# Side-chain swaps in a minibinder against a Legionella Notch-like protein

Target sequence: MHHQTLAIFIFMAFSTVTSAQCIQDQYGEVVCGKGACLTDSNLKVVCSPYKNGECEKDSYGKVICGPGQCLRNRDGSVVCSTYPEGGCAKDQYGEVVCGAGECVKDRNGMVVCGGEGESCELNSYGEVKCGK

Starting binder sequence: DYDKKLFENKDAIIELEVFLNKKNGKYSGDFKVYDKDGDEIYKGATNANLKYKSKLSDEQIKEILEIIEEIIIEKKEEGEDGIFYFKEDITFN

Predicted starting complex, target first:
Amino acid sequence: MHHQTLAIFIFMAFSTVTSAQCIQDQYGEVVCGKGACLTDSNLKVVCSPYKNGECEKDSYGKVICGPGQCLRNRDGSVVCSTYPEGGCAKDQYGEVVCGAGECVKDRNGMVVCGGEGESCELNSYGEVKCGK
Amino acid sequence: DYDKKLFENKDAIIELEVFLNKKNGKYSGDFKVYDKDGDEIYKGATNANLKYKSKLSDEQIKEILEIIEEIIIEKKEEGEDGIFYFKEDITFN
Repeated sequence: MHHQTLAIFIFMAFSTVTSAQCIQDQYGEVVCGKGACLTDSNLKVVCSPYKNGECEKDSYGKVICGPGQCLRNRDGSVVCSTYPEGGCAKDQYGEVVCGAGECVKDRNGMVVCGGEGESCELNSYGEVKCGK
Repeated sequence: DYDKKLFENKDAIIELEVFLNKKNGKYSGDFKVYDKDGDEIYKGATNANLKYKSKLSDEQIKEILEIIEEIIIEKKEEGEDGIFYFKEDITFN
């Protein structure tokens, strides 16, 4: 059988998706958090203490979490939005910029963020348009 | 339209760091997906499902996770044990 049998296993895992993340650790034990979980460089599962919060690993493999999206900055540190469901994006220089809503990079390589609850898209001219 | 560009060209970069325990057949670890411009478009755990905030569709996320699981199965069949790292350009169907 081709690699397609893998999809059946993934579907079973997806049928239990909730707002909290649960993953198996290196011993097969299930670890759950209020938000997203990542595995650090010591194979320890670290979960965001924020509901629906996200995490990111720094350049040393340490897991850092916040209330919203997290990205690794060009200096290897982690920057997180301080807003629940707030977004982040990297500009053309690799600097992480975060805001209260979704963040996107415009055609000039600059990050534009929407307000709380807003999503953002690029139009055909490469301009960022945000709204609810 | 940048999200559609990735899947229209069927190209991405998957970066995967996984611990594979040969004794119990379990694995744990994380992955990231980058577009062709090097921007991160998705990330998550290899053995759980939680949608990180992204513009990707549920179908696109499903395809990514299927490919990741196939890679892990391949590494198991090759007899890998311990931490393995995978980073390659991939083509989606």

The target is a neurogenic locus notch like protein from Legionella, possibly a single domain of it, and the binder has 93 residues. All structures and outcomes here are computed by a predictive model, not measured, and real binding may differ.

The site lies largely on the target's strands. The binder's own strands present charged side chains to target Glu56 and Lys57, while neighboring strand and loop residues meet the target segment from Gln21 to Gly28. Each candidate is made from the running best, initially the starting design, and compared with it.

## The binder's strands and second helix

The first candidate swaps binder Lys26 to His in the second strand and Asn49 to Asp in a loop, and comes out level in the prediction. His26 keeps the contact with target Gly28 and adds Tyr27, while position 49 only grazes the target before and after. The pose shifts and polar contacts form elsewhere, but neither swap is kept.

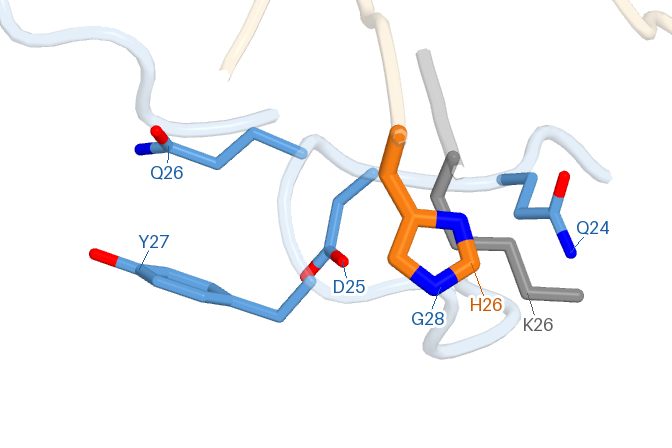
Binder Lys26 to His near target Gln24 through Gly28, with the old side chain gray, the new one orange and target residues blue. In every panel, a dashed line is a polar contact in that particular model; a bond that most other predictions lack is treated as absent in the text.

Swapping binder Lys43 to Glu in the third strand and Glu74 to Leu in the second helix puts the candidate far behind. Lys43 forms a salt bridge with target Glu56 and a hydrogen bond to the Cys70 backbone, whereas binder Glu74 has no stable contact. The candidate cannot be placed reliably. Repulsion from target Glu56 is a plausible cause, though the swaps are not tested separately.

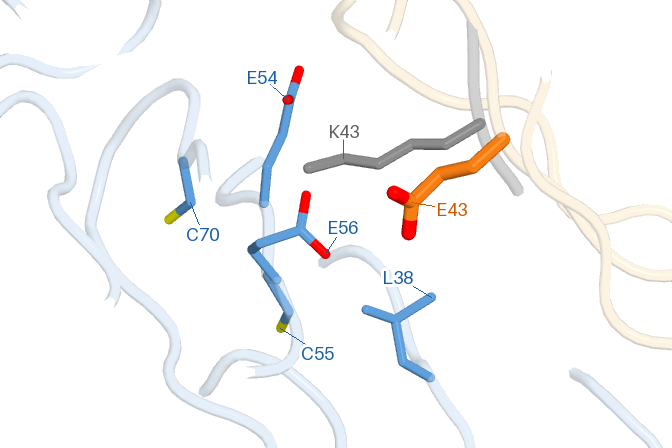
Binder Lys43 to Glu, overlaid on the earlier pose, near target Glu54, Glu56 and Cys70.

Binder Glu66 to Ser, in the second helix, leaves the prediction about even. A glancing contact with target Phe11 disappears, and binder Lys55 gains a salt bridge with target Glu102. The glutamate seems to matter little, and the running best stands.

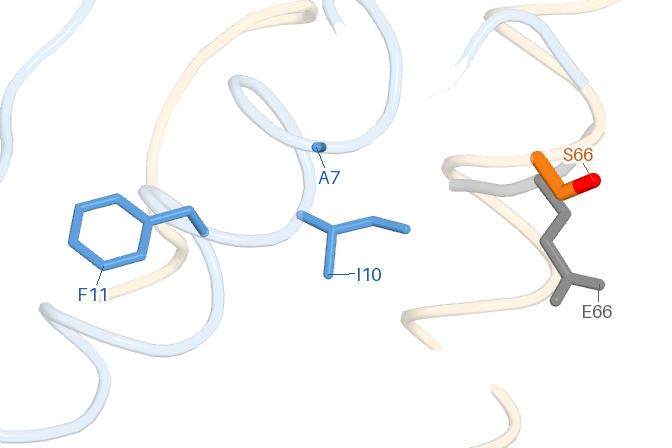
Binder Glu66 to Ser near target Ala7, Ile10 and Phe11.

With binder Lys32 to Ile in the second strand, the candidate comes out behind. Lys32 pairs with target Glu56, despite lying near the like charge of target Arg72. Isoleucine can supply neither interaction, and the pose becomes uncertain, suggesting that the salt bridge is worth more than relief from repulsion.

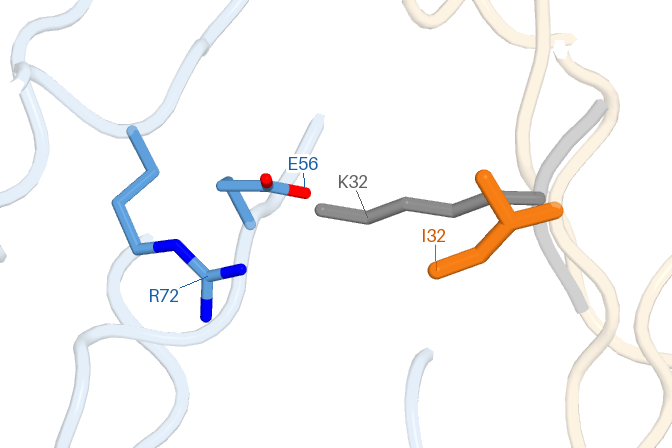
Binder Lys32 to Ile near target Glu56 and Arg72.

In the loop following the third strand, binder Asn49 to Thr roughly ties with the running best and is not kept. The pose shifts, and a faint touch on target Val17 gives way to similarly faint ones on Thr18, Ala20 and Gln21.

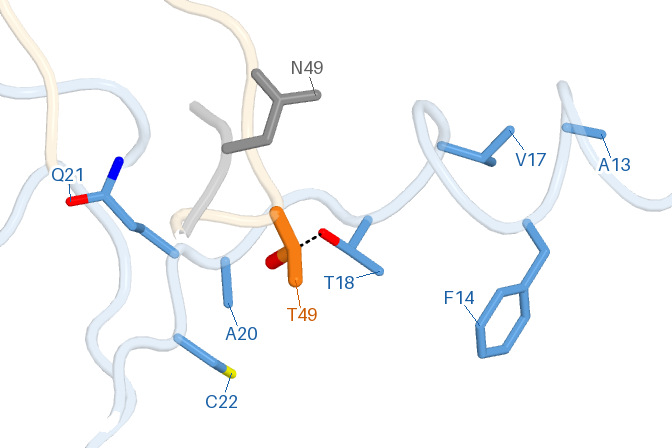
Binder Asn49 to Thr near target Val17, Thr18, Ala20 and Gln21.

Binder Ile68 to Met, in the second helix, falls behind in the prediction. Ile68 has no lasting target contact, yet the candidate lacks a dependable pose. Contacts do not explain this; replacing a branched side chain with a flexible one may disturb the binder's own packing.

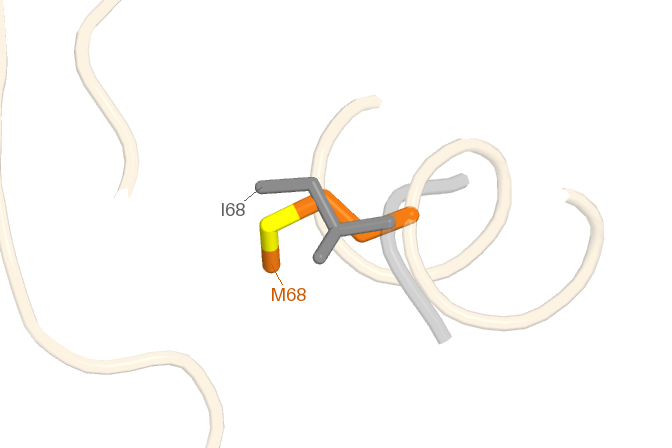
Binder Ile68 to Met, with no target residue close enough to draw.

## The binder's loops and amino terminus

The loop swap of binder Tyr52 to Gln comes out far ahead and becomes the running best. Tyr52 rests against target Ala36 and Glu54; Gln52 keeps only Ala36, and the pose shifts. A slimmer, flexible polar side chain may let the binder settle in a way the aromatic ring does not.

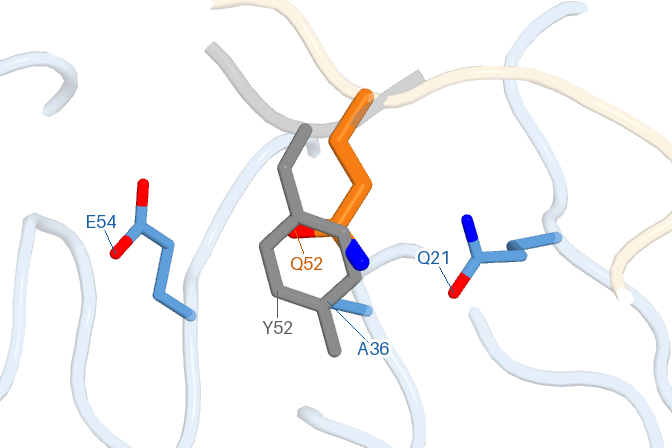
Binder Tyr52 to Gln near target Gln21, Ala36 and Glu54, with the old binder overlaid on the new pose.

Binder Ile83 to Leu in a loop, together with Glu88 to Gln in the fourth strand, moves ahead in the prediction, and both swaps are carried forward. Position 83 loses its packing against target Leu43, and position 88 has no stable contact in either form. The contacts do not account for the gain, and neither swap can be credited alone.

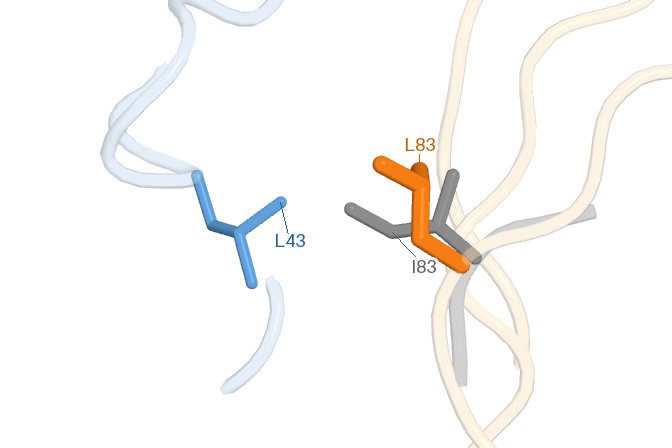
Binder Ile83 to Leu near target Leu43.

In the first helix, binder Asp3 to Tyr comes out behind. Asp3 brushes target Ser119, while the tyrosine finds no steady partner. Binder Asp1 also loses target Lys132, and binder Tyr2 loses target Ser119 and Glu121, so the bulky ring may unsettle this end of the helix.

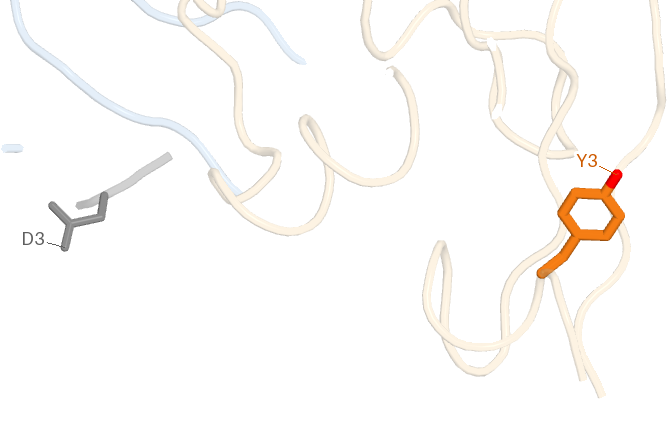
Binder Asp3 to Tyr, with the old binder overlaid on the new pose and no target residue near enough to draw.

Swapping binder Ala48 to Val, in a loop, leaves the candidate far behind. Both side chains lie against target Gln21, but with valine the neighboring binder Asn49 loses its packing and hydrogen bonds to target Cys22. The branched side chain probably keeps the loop from approaching the target backbone closely.

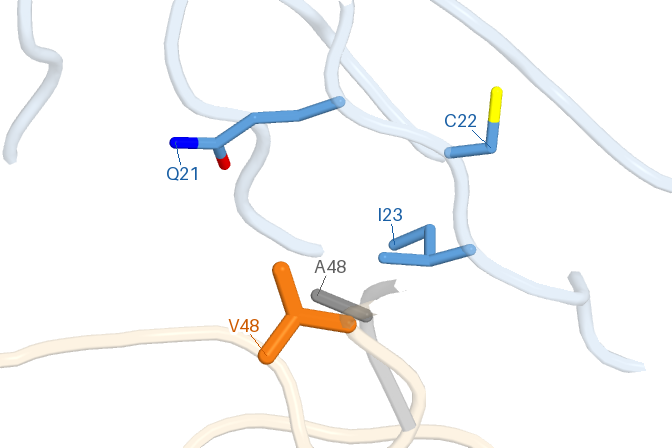
Binder Ala48 to Val near target Gln21, Cys22 and Ile23.

A candidate with the binder loop swaps Glu40 to Val and Ser54 to Pro trails by a large margin. Val40 removes a like-charge approach to target Glu56 and skims Leu71; position 54 has no steady contact either way. The pose shifts, adding contacts at binder Phe19 and Asn21 and losing some at Asp1 and Tyr2. Proline may distort its loop, but either swap could be responsible.

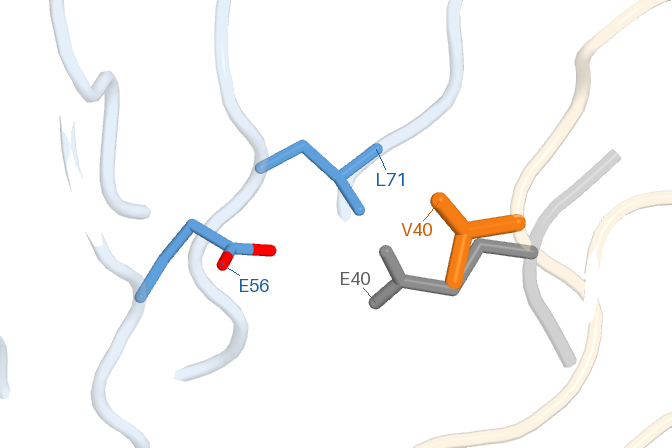
Binder Glu40 to Val near target Glu56 and Leu71.

At the amino terminus, binder Asp1 to Thr with Tyr2 to Phe comes out behind. Asp1 leans on target Lys132. Binder Tyr2 makes a backbone hydrogen bond with that lysine and packs against target Ser119, Glu121 and Lys129 through Gly131. Neither replacement holds a contact, which may contribute to the setback, though their effects cannot be separated.

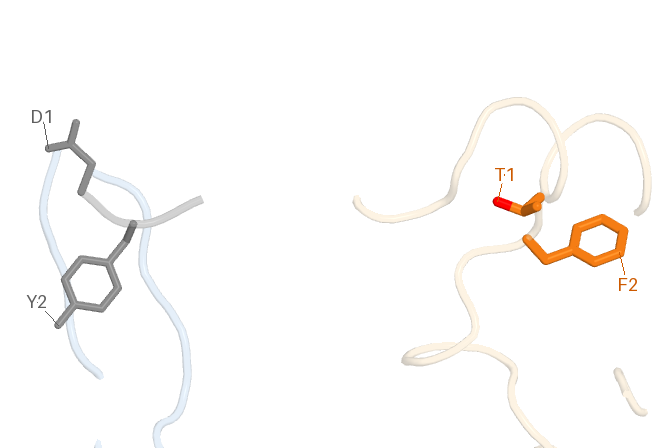
Binder Asp1 to Thr and Tyr2 to Phe, with the old binder overlaid on the new pose and no target residue within drawing range.

Binder Asn49 to Asp, now made alone, lands far behind in the prediction. Asp49 keeps the backbone-to-backbone hydrogen bond with target Cys22 but loses the packing and the side-chain bond to that backbone. Asparagine's amide can donate a hydrogen bond, which a carboxylate cannot. The same swap may be tolerated in the first candidate because the starting loop scarcely reaches the target at this position.

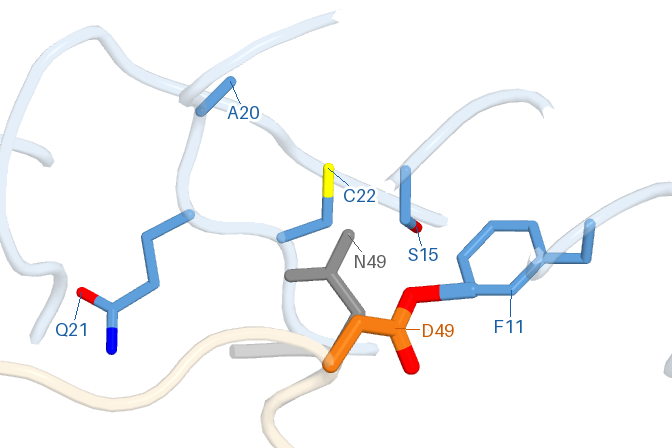
Binder Asn49 to Asp near target Ala20, Gln21 and Cys22.

## In and around the target's charged patch and Gln24 strand

In the third strand, binder Lys43 to Arg comes out far behind. Lys43 now bridges target Glu54 and Glu56 and bonds to the Cys70 backbone, while the arginine candidate has no trustworthy pose. Since both glutamate and arginine candidates fare poorly, the site appears to need lysine's compact tip as well as its charge.

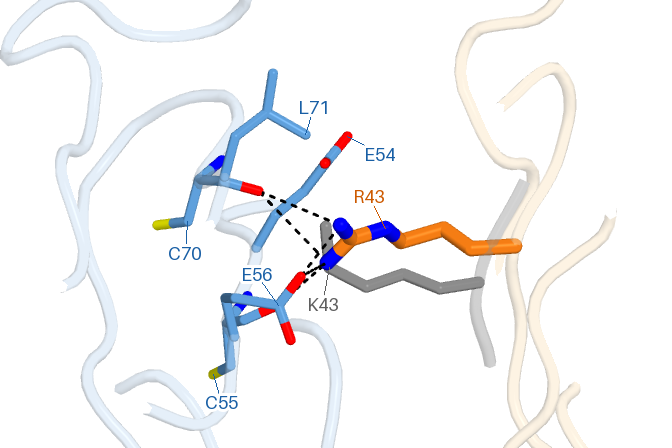
Binder Lys43 to Arg near target Glu54, Glu56 and Cys70.

The prediction places binder Glu69 to Pro, in the second helix, behind the running best. Neither residue holds a target contact, so the likelier cause is internal: proline lacks the backbone NH that helical hydrogen bonding uses.

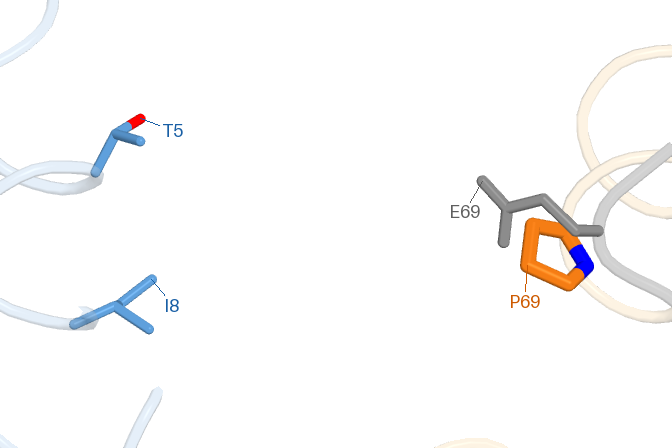
Binder Glu69 to Pro near target Thr5 and Ile8.

Binder Ser28 to Ala, in the second strand, comes out ahead and is carried forward. Ser28 grazes target Gln24 through Gln26, whereas Ala28 has no stable contact. As the pose shifts, binder Phe19 gains packing against target Asp25 and Thr39, binder Asn21 bonds to target Gln24, and binder Asp1 and Tyr2 lose contacts. Dropping the hydroxyl may help the sheet settle, but the same contact changes accompany the Val40 and Pro54 candidate, so they cannot be the whole explanation.

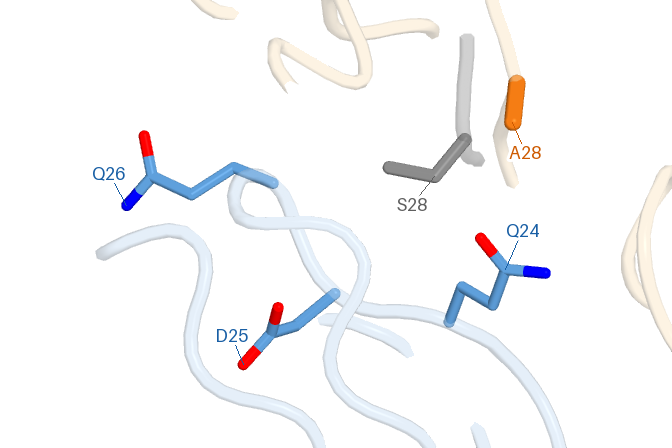
Binder Ser28 to Ala near target Gln24, Asp25 and Gln26.

Combining binder Glu17 to Arg in the first strand with Glu40 to Arg in a loop sends the candidate far behind. Glu17 forms a salt bridge with target Lys57, and binder Glu40 rests on target Leu71 near Glu56. No reliable pose remains. An arginine facing target Lys57 may outweigh any charge benefit at position 40, although neither swap is isolated.

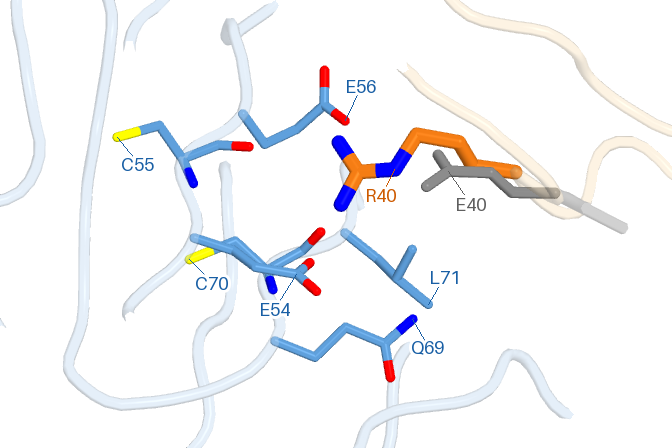
Binder Glu40 to Arg, overlaid on the earlier pose, near target Glu54, Glu56 and Leu71.

With the loop swap of binder Asn47 to Val, the candidate falls far behind. A hydrogen bond to the target Gln24 backbone is exchanged for packing against Ile23. The pose shifts, breaking the salt bridge from binder Lys43 to target Glu54 and the backbone bond from binder Asn49 to target Cys22. Nonpolar contact seems a poor substitute for a directional bond that positions the loop.

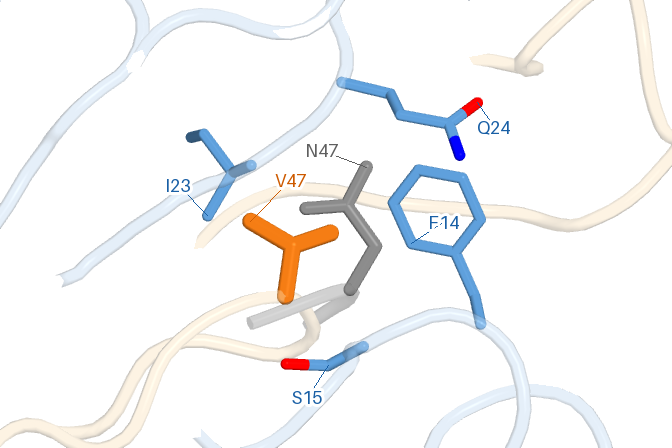
Binder Asn47 to Val near target Ile23 and Gln24.

## The whole interface

The overall best carries Ser28 to Ala, Tyr52 to Gln, Ile83 to Leu and Glu88 to Gln. It comes out far ahead of the start, with a confidently predicted interface.

Final binder sequence: DYDKKLFENKDAIIELEVFLNKKNGKYAGDFKVYDKDGDEIYKGATNANLKQKSKLSDEQIKEILEIIEEIIIEKKEEGEDGLFYFKQDITFN

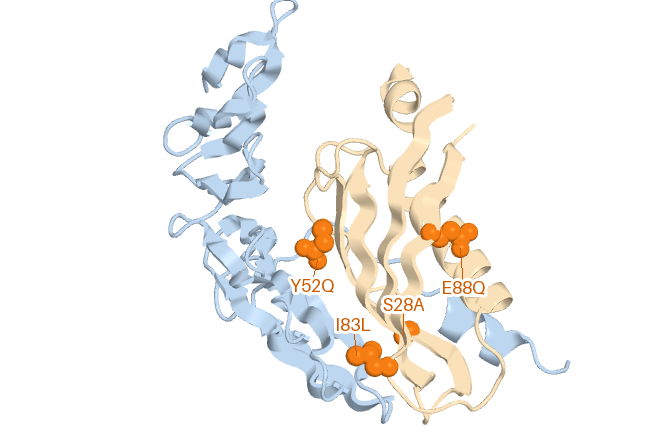
The final complex, with the target pale blue, the binder pale orange and side chains that differ from the start as orange spheres.

The predictions favor a binder that matches the target's charged patch. Binder Lys43 reaches target Glu54, Glu56 and the Cys55 and Cys70 backbones, with binder Lys32 also pairing with Glu56. Acidic binder residues Glu17 and Asp30 face target Lys57, although neither is tested alone.

Along target Gln21 to Gln24, they favor amides at binder positions 47 and 49 to bond with the backbone, and a small alanine between them. Alanine is also preferred to serine at binder position 28, and glutamine to tyrosine at 52, where it ultimately bonds to target Gln21. In the final pose, binder Phe19 and Leu83 provide nonpolar cover for target Leu43.

The predictions disfavor replacing binder Lys32 with a nonpolar residue or Lys43 even with arginine, placing valine at 47 or 48, and putting a carboxylate at 49 once that loop is engaged. They also favor leaving the binder's amino terminus and Ile68 alone, and keeping proline out of its second helix.